# Reading the interface between a minibinder and a DUF4145 domain-containing protein

The surface covered by the binder was a mostly helical patch on a DUF4145 domain-containing protein, whose sequence here may represent a single domain. One target helix presented charged side chains beside nonpolar ones, and a short loop led into another helix with a largely nonpolar face.

Target sequence: MDLFTLGAREIPPRDAVQECPDHVPENIKKVFDEAAICLSLNCFTASGAMFRLCLDITTKELLDQWINNNQTADPQPNSAQKGKLFNRIEFLIEKNVIPPDLKDFAHHIRLDGNDAAHDGSTEKDEAEDLLDFSELFLERIYTNQKQLELAQARRLARRSS

The binder was a helical miniprotein of 66 residues.

Starting sequence: SFLFDYYGVSSEEYAQIMYLGFREFVARLPGNGLSDDELFDRFFAAFRNVFDDDEIAELREFFRNQ

Predicted complex (target, then binder):
Amino acid sequence: MDLFTLGAREIPPRDAVQECPDHVPENIKKVFDEAAICLSLNCFTASGAMFRLCLDITTKELLDQWINNNQTADPQPNSAQKGKLFNRIEFLIEKNVIPPDLKDFAHHIRLDGNDAAHDGSTEKDEAEDLLDFSELFLERIYTNQKQLELAQARRLARRSS
Amino acid sequence: SFLFDYYGVSSEEYAQIMYLGFREFVARLPGNGLSDDELFDRFFAAFRNVFDDDEIAELREFFRNQ
């Protein structure tokens, strides 16, 4: 059975500690790894907070890079785009820093911390959504970019031999 | 603290998140009679490859003061 032909109701359960994607900077990787261990221990609130921290660190670094490289661009990011994780991600998607294929997922999960109104929702579901988003996000930003660079380097190395 | 200076969040803020995780872990155990240090050791056994001894010692002292 091909798992990718299954509907959403048959996606395999997540049972093991998820490994951080390759080529992620060490400070971000450490938080991701600690969050994944917390999730494996069913520490859902702590795990979710740690995944949000991974995203917060990464997106702040990406925004700082964009600002430094685009100081004359108009508009610059506003206070909400700087301070709120969701608004920052939307800005970075609009600026083509973050690939837009993550947009719909970002809109369906709770990125900006705790709404007290969710006492009835499963904290497990939220932590798993944050894991899935964080993994895909880090793959797009770091893993895939490095893999492209390595493939191009191998191509260039063949041409010079 | 050296442990957490790299995260853009204070060492205390990150240690509070770890303490929340510890409390979630303990809440899921059946009645146990274990000391706080024994519970700490059980929780941090899962983190043996991601925290060094100095980090564990810092977190233990932080947890004792909560």
């Amino acid at each position: 059975m091909d798992l990718f032909t299954l509907g959403a109701r048959e996606i395999p359960p997540r049972d093991a500690v998820q490994e951080c994607p390759d080529h992620v900077p060490e400070n971000i990787k450490k938080v991701f790894d600690e969050a994944a261990i917390c999730l494996s221990l069913n520490c859902f609130t702590a795990s979710g907070a740690m995944f949000r921290l991974c995203l917060d660190i990464t997106t702040k670094e990406l925004l700082d890079q964009w600002i430094n490289n685009n100081q004359t661009a108009d508009p610059q990011p506003n206070s909400a785009q700087k301070g709120k994780l969701f608004n920052r991600i939307e800005f970075l998607i609009e600026k083509n820093v973050i690939p837009p294929d993550l947009k719909d997922f970002a809109h369906h999960i709770r990125l900006d911390g705790n709404d007290a109104a969710h006492d009835g929702s499963t904290e497990k579901d939220e932590a798993e959504d944050l894991l899935d988003f964080s993994e895909l996000f880090l793959e797009r930003i770091y893993t895939n970019q490095k893999q492209l660079e390595l493939a191009q380097a191998r191509r260039l190395a063949r041409r010079s031999s | 603290s050296f442990l957490f200076d790299y995260y853009g969040v204070s060492s205390e803020e990150y240690a509070q998140i770890m303490y929340l995780g510890f409390r979630e872990f303990v809440a899921r155990l059946p009645g146990n009679g274990l000391s706080d240090d024994e519970l700490f050791d059980r929780f941090f056994a899962a983190f043996r490859n991601v925290f060094d001894d100095d980090e564990i010692a810092e977190l233990r002292e932080f947890f004792r003061n909560q």

Every structure and outcome described here came from computation, so the verdicts reflect predicted interfaces and not measured affinities. Each design was made from the current lead, meaning the best design up to that point, and all substitutions were in the binder.

## The nonpolar patches at target Leu41 and Met50

The first design, A46N, performed about as well as the starting sequence in silico and was not kept. Binder Ala46, in helix 3, rested against target Leu41, and asparagine did the same, although binder Val50 lost its contact with target Ile37. The position seemed to have room for a somewhat larger, polar side chain.

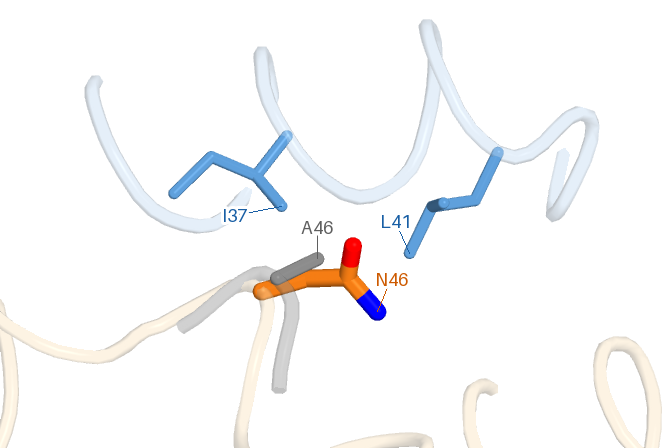
A46N is shown beside target Ile37 and Leu41, with the old side chain in gray, the new one in orange and target residues in blue. Throughout, dashed lines are the polar contacts of just the one model drawn; the text follows the consensus of the predictions, so the two can differ.

M18L left predicted binding essentially unchanged, and the starting design remained the current lead. In binder helix 2, leucine took over the contact that Met18 had made with target Met50, while binder Val50 again parted from target Ile37. Leucine and methionine are similar in size and both nonpolar, which probably explains the even exchange.

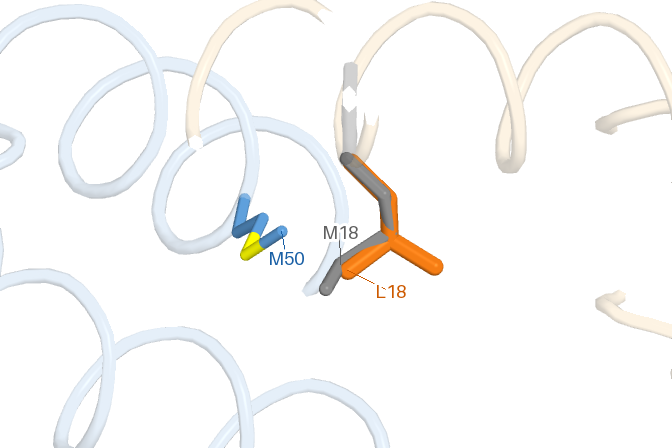
M18L is shown next to target Met50.

## Binder helix 2 and the charged edge of the site

Y14V and R28Q together outperformed the starting design in silico, and both were carried forward. Binder Tyr14, early in helix 2, had hydrogen-bonded to target Glu34 and lain against target Met50 and Leu53, whereas the smaller valine only grazed them. Farther along the helix, Arg28 had touched target Asn42 and Phe44 and hydrogen-bonded to the Asn42 backbone. Glutamine bonded to the backbone of target Leu41 instead.

Binder Val50 also lost target Ile37, so the contacts did not readily explain the gain. Removing bulk may have let the helix sit more comfortably, but neither substitution could be credited alone.

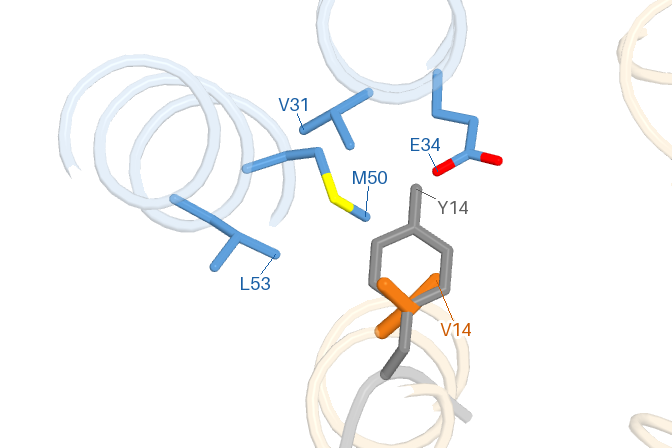
Y14V is shown with target Val31, Glu34, Met50 and Leu53.

The pair F4M and E55W was predicted to weaken binding and was dropped. Position 4, in binder helix 1, had no lasting contact with the target before or after. Glu55, in binder helix 4, had formed a salt bridge with target Lys30, and tryptophan found no steady partner. Binder Val50 regained target Ile37 but lost its backbone hydrogen bond to Lys30. Losing these polar links to the lysine was a plausible cause, though an effect of F4M could not be excluded.

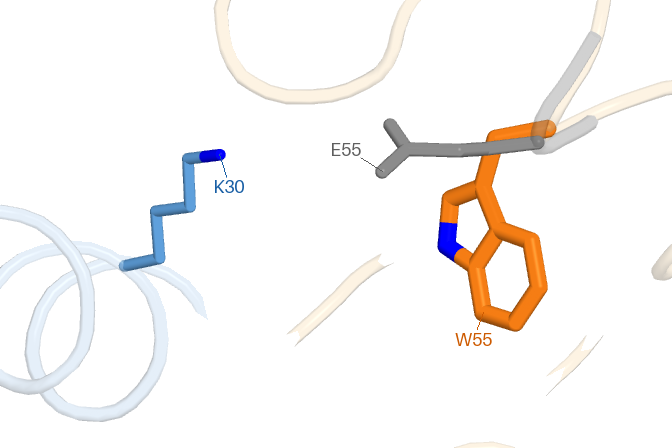
E55W is shown beside target Lys30.

With E24G, the design underperformed the current lead by a wide margin in silico. Binder Glu24, in helix 2, had nestled against target Cys43 and Thr45, hydrogen-bonding to the Thr45 side chain and to the backbone of target Phe44, Thr45 and Ala46. Those residues begin a helix, where exposed backbone NH groups suit a carboxylate. Glycine cannot supply such a cap and also tends to destabilize helices. The variant could not be placed reliably on the target, which suggested that Glu24 had served as an anchor.

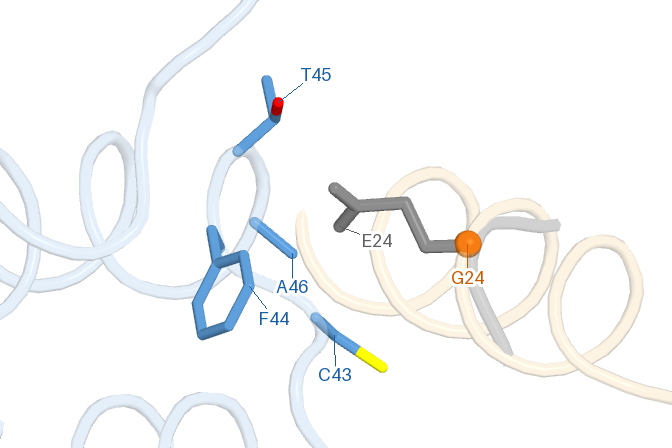
E24G is overlaid on the earlier design's pose, with target Cys43, Phe44, Thr45 and Ala46.

G21N weakened predicted binding and was set aside. Binder Gly21, in helix 2, had only brushed target Cys43 and Ala46, while asparagine pressed against both and against target Cys38. Binder Phe25 gained target Leu41, but binder Phe43 lost it, binder Phe47 left target Glu34, and binder Glu24 lost its bond to the target Phe44 backbone. The added side chain appeared to act as a wedge, making contacts at its neighbors' expense.

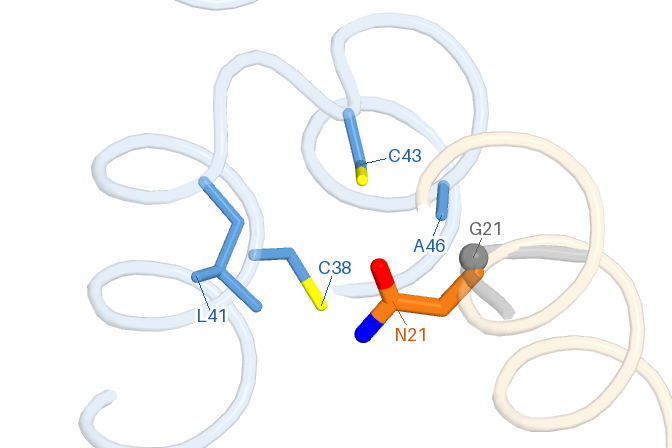
G21N is shown among target Cys38, Leu41, Cys43 and Ala46.

F51M was predicted to strengthen binding, and it joined Y14V and R28Q in the current lead. Binder Phe51, in the loop after helix 3, had touched target Lys30 and Glu34, and methionine kept only Glu34. Nearby, binder Met18 gained target Glu34, while binder Val50 moved from that residue to target Asp33 and Ile37. A flexible chain in place of a rigid ring may have let the loop settle more closely along the target helix.

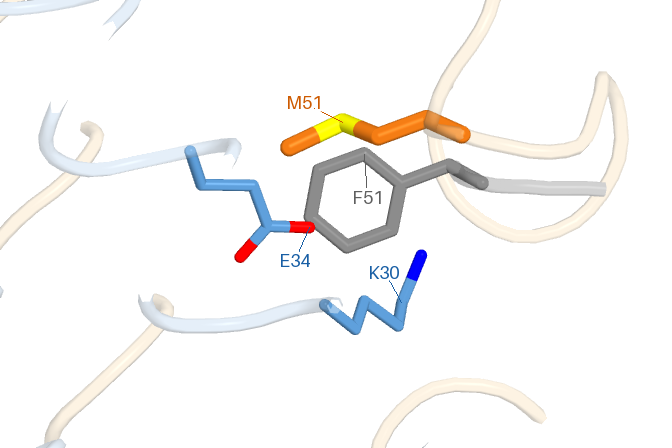
F51M is shown with target Lys30 and Glu34.

## The target helix that begins at Phe44

I17K sharply underperformed the current lead in silico. Binder Ile17, in helix 2, had covered a nonpolar patch formed by target Ala46, Ala49 and Met50. Lysine retained only Ala49, the binder shifted, and its Tyr7 and Met18 both lost their packing against target Glu34. The patch probably offered nothing to offset the cost of pulling a charged group out of water.

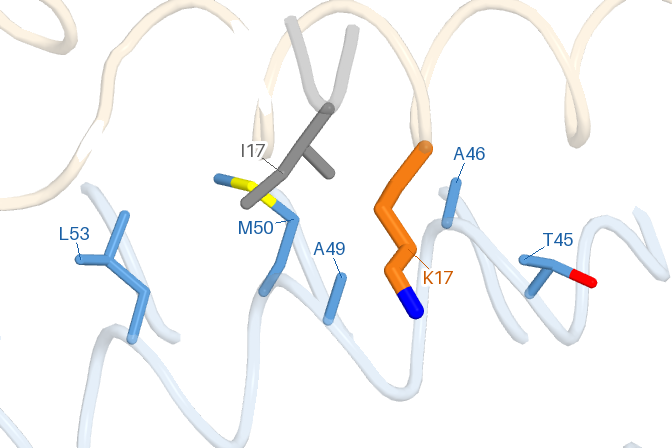
I17K is shown facing target Thr45, Ala46, Ala49, Met50 and Leu53.

Combining E24W with Q28Y greatly weakened predicted binding. The binder adopted a different placement, with its Trp24 against target Arg52, Leu53 and Asp56 and its Tyr28 against target Gly113. Gone were the helix cap made by Glu24 and the bond from Gln28 to the target Leu41 backbone. The result fitted an anchoring role for the glutamate, although the tyrosine may have contributed.

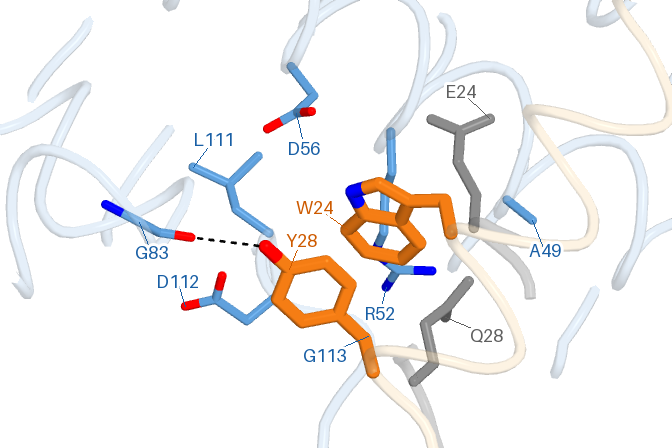
E24W and Q28Y are shown with the old binder overlaid on the new pose, near target residues including Arg52, Asp56 and Gly113.

A design carrying E24V and R42N also fell far below the current lead in silico. Valine has no side-chain group that can accept hydrogen bonds, and it ended up against target Leu53 as the binder docked in another way. Position 42, in binder helix 3, made no stable target contact as either residue, so loss of the cap was the likelier explanation.

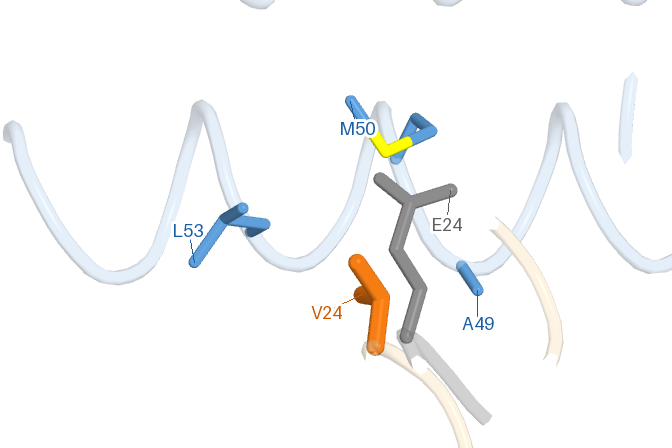
E24V is shown with the old binder overlaid on the new pose, beside target Ala49, Met50 and Leu53.

## The rim around target Lys30

Y6W made no appreciable difference to predicted binding, so tyrosine stayed. Binder Tyr6, in helix 1, had leaned on target Lys30, and tryptophan kept that contact while reaching target Glu26. Either ring could apparently lie along the lysine, and the extra reach brought no evident benefit.

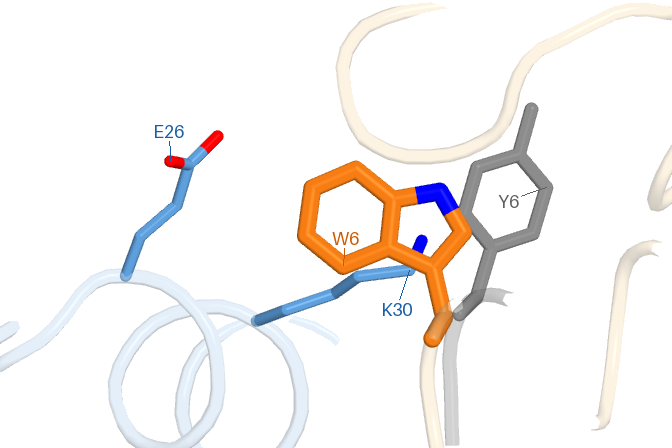
Y6W is shown beside target Glu26 and Lys30.

Q28L with V50D underperformed in silico, and neither was retained. Binder Leu28 touched target Asn42 but could not reproduce the glutamine's hydrogen bond. In the binder loop, Val50 had rested on target Asp33 and Ile37. Aspartate kept the backbone hydrogen bond to target Lys30 and added a salt bridge to it, but also brought negative charge close to target Asp33 and Glu34.

The binder shifted, and its Tyr7 lost target Lys30, Val31 and the hydrogen bond to Glu34. Repulsion may have outweighed the new salt bridge, though the two substitutions were not tested separately.

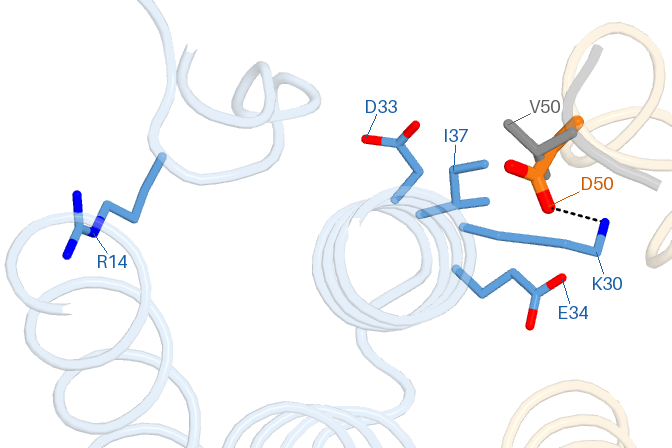
V50D is shown with target Arg14, Lys30, Asp33, Glu34 and Ile37.

## The target loop at Cys43 and its flanking helices

F25M was predicted to weaken binding substantially. Binder Phe25, in helix 2, had made only glancing contact with target Leu41 and Cys43, and methionine merely skimmed Cys43. The binder nevertheless shifted, gaining some contacts while its Ile17 lost target Ala46 and its Tyr7 and Met18 lost packing against target Glu34. The direct contacts did not explain so large an effect; the ring may have supported the binder's own fold.

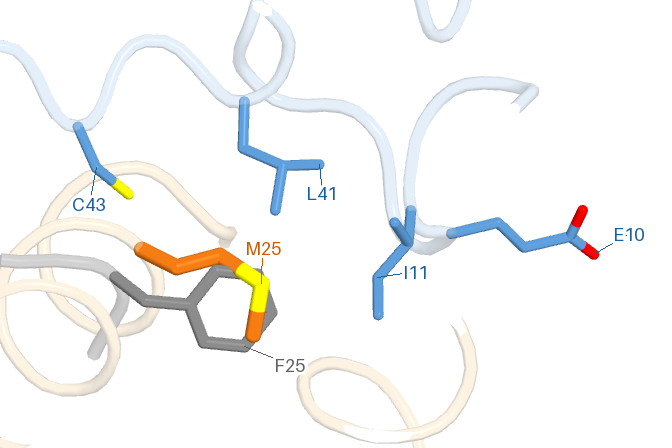
F25M is shown with target Glu10, Ile11, Leu41 and Cys43.

In silico, E24R underperformed the current lead. Binder Arg24 still touched target Cys43 and formed a salt bridge with target Glu123, but the hydrogen bonds to the start of the target helix disappeared. The salt bridge may explain why the loss was milder than in the other designs that replaced Glu24, yet it did not appear to make up for the cap.

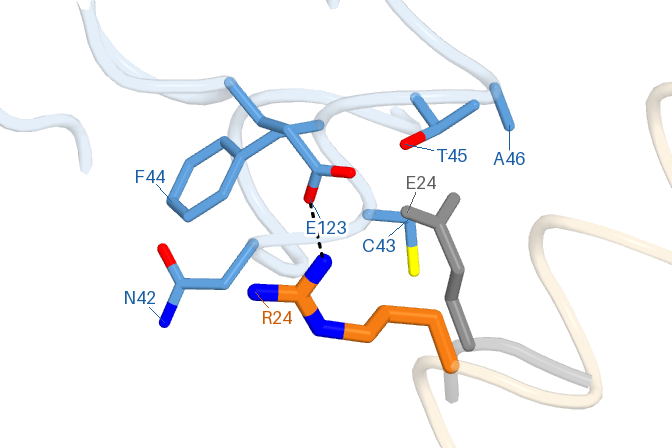
E24R is shown with target Asn42 through Ala46 and Glu123.

G21F and M51T together produced a large drop in predicted binding. Where glycine had taken almost no room, binder Phe21 pressed against target Cys38, Leu41, Cys43 and Ala46. Binder Thr51 lost the methionine's contact with target Glu34. The binder shifted, separating its Ile17 from target Ala46, its Met18 from target Met50 and its Phe43 from target Leu41. This resembled the crowding suggested by G21N, although M51T may have added to the loss.

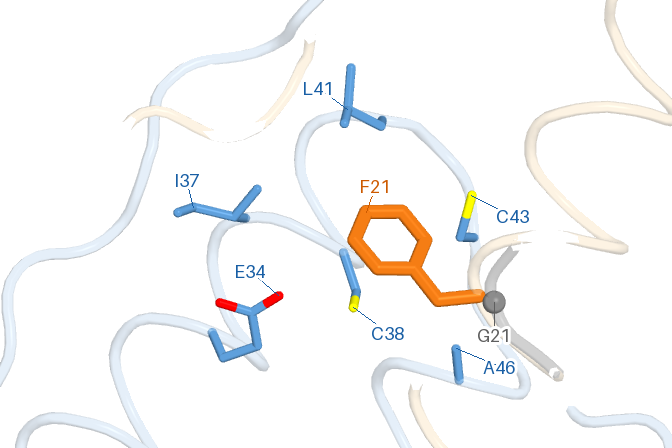
G21F is shown among target Glu34, Ile37, Cys38, Leu41, Cys43 and Ala46.

The design with Y7F and F47E heavily underperformed in silico. Binder Tyr7, in helix 1, had contacted target Lys30, Val31 and Glu34 and hydrogen-bonded to the last. Binder Phe47, in helix 3, had spanned target Glu34, Ile37, Cys38 and Leu41. The variant docked differently, with Phe7 against target Val17, Asp33 and Ile37 and Glu47 against target Cys43. Placing a carboxylate on a mostly nonpolar patch beside a glutamate was probably costly, but the missing tyrosine hydroxyl could also have mattered.

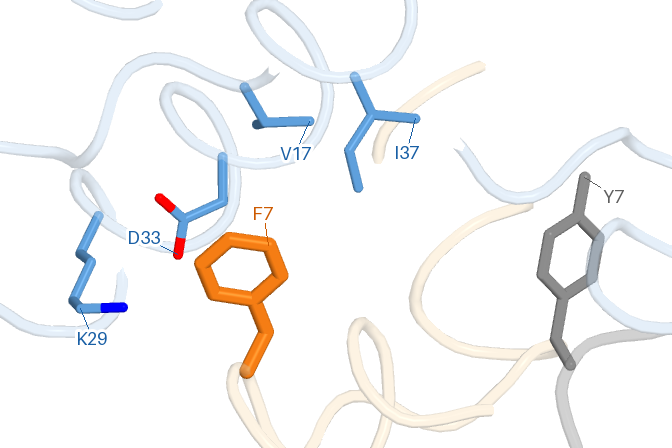
Y7F is shown with the old binder overlaid on the new pose, near target Val17, Lys29, Asp33 and Ile37.

Q28H paired with R42L was predicted to weaken binding. Binder His28 touched target Asn42 and bonded to its backbone, replacing the glutamine's bond to target Leu41. Binder Leu42 reached target Leu3, where arginine had made no steady contact, and binder Met18 lost target Glu34. These small exchanges did not point to a clear cause.

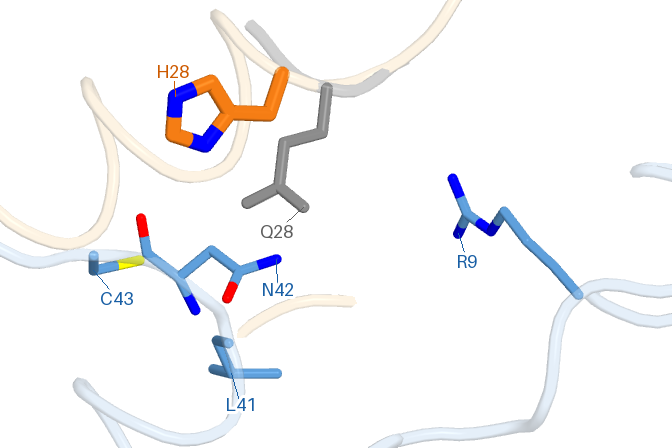
Q28H is shown with target Arg9, Leu41, Asn42 and Cys43.

## The interface as a whole

The best design overall carried Y14V, R28Q and F51M. It outperformed the starting design in silico, and its interface was predicted with confidence.

Final sequence: SFLFDYYGVSSEEVAQIMYLGFREFVAQLPGNGLSDDELFDRFFAAFRNVMDDDEIAELREFFRNQ

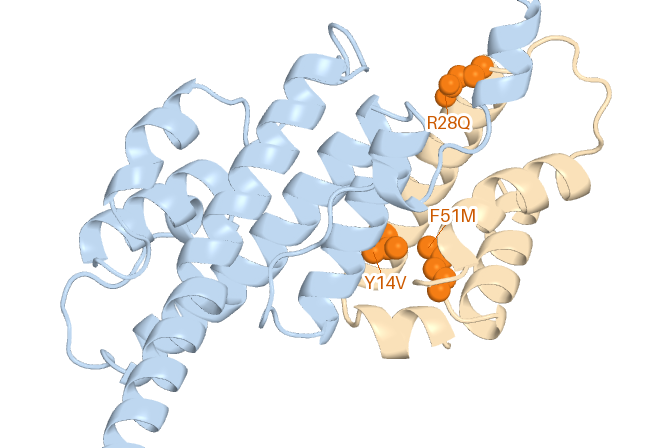
The final complex is shown with the target in pale blue, the binder in pale orange and the side chains that differ from the start as orange spheres.

The predictions favored a glutamate at binder position 24 to cap the target helix beginning at Phe44. Around it, they favored nonpolar packing: binder Ile17, Met18 and Leu20 covered the target face from Thr45 to Met50, while binder Phe43 and Phe47 met target Leu41. Leucine was tolerated at binder position 18, asparagine at 46 and tryptophan at 6. At the charged edge, the preferred arrangement had binder Tyr7 hydrogen-bonded to target Glu34, binder Glu55 paired with target Lys30, and uncharged Val50 and flexible Met51 in the binder loop. Binder Val14 and Gln28 were favored as a pair.

The predictions argued against replacing binder Glu24, adding bulk at Gly21, putting lysine at position 17 or exchanging the Phe25 ring for methionine. Less directly, because the evidence came from paired substitutions, they also disfavored acidic side chains at binder positions 47 and 50, close to the target's own acidic residues.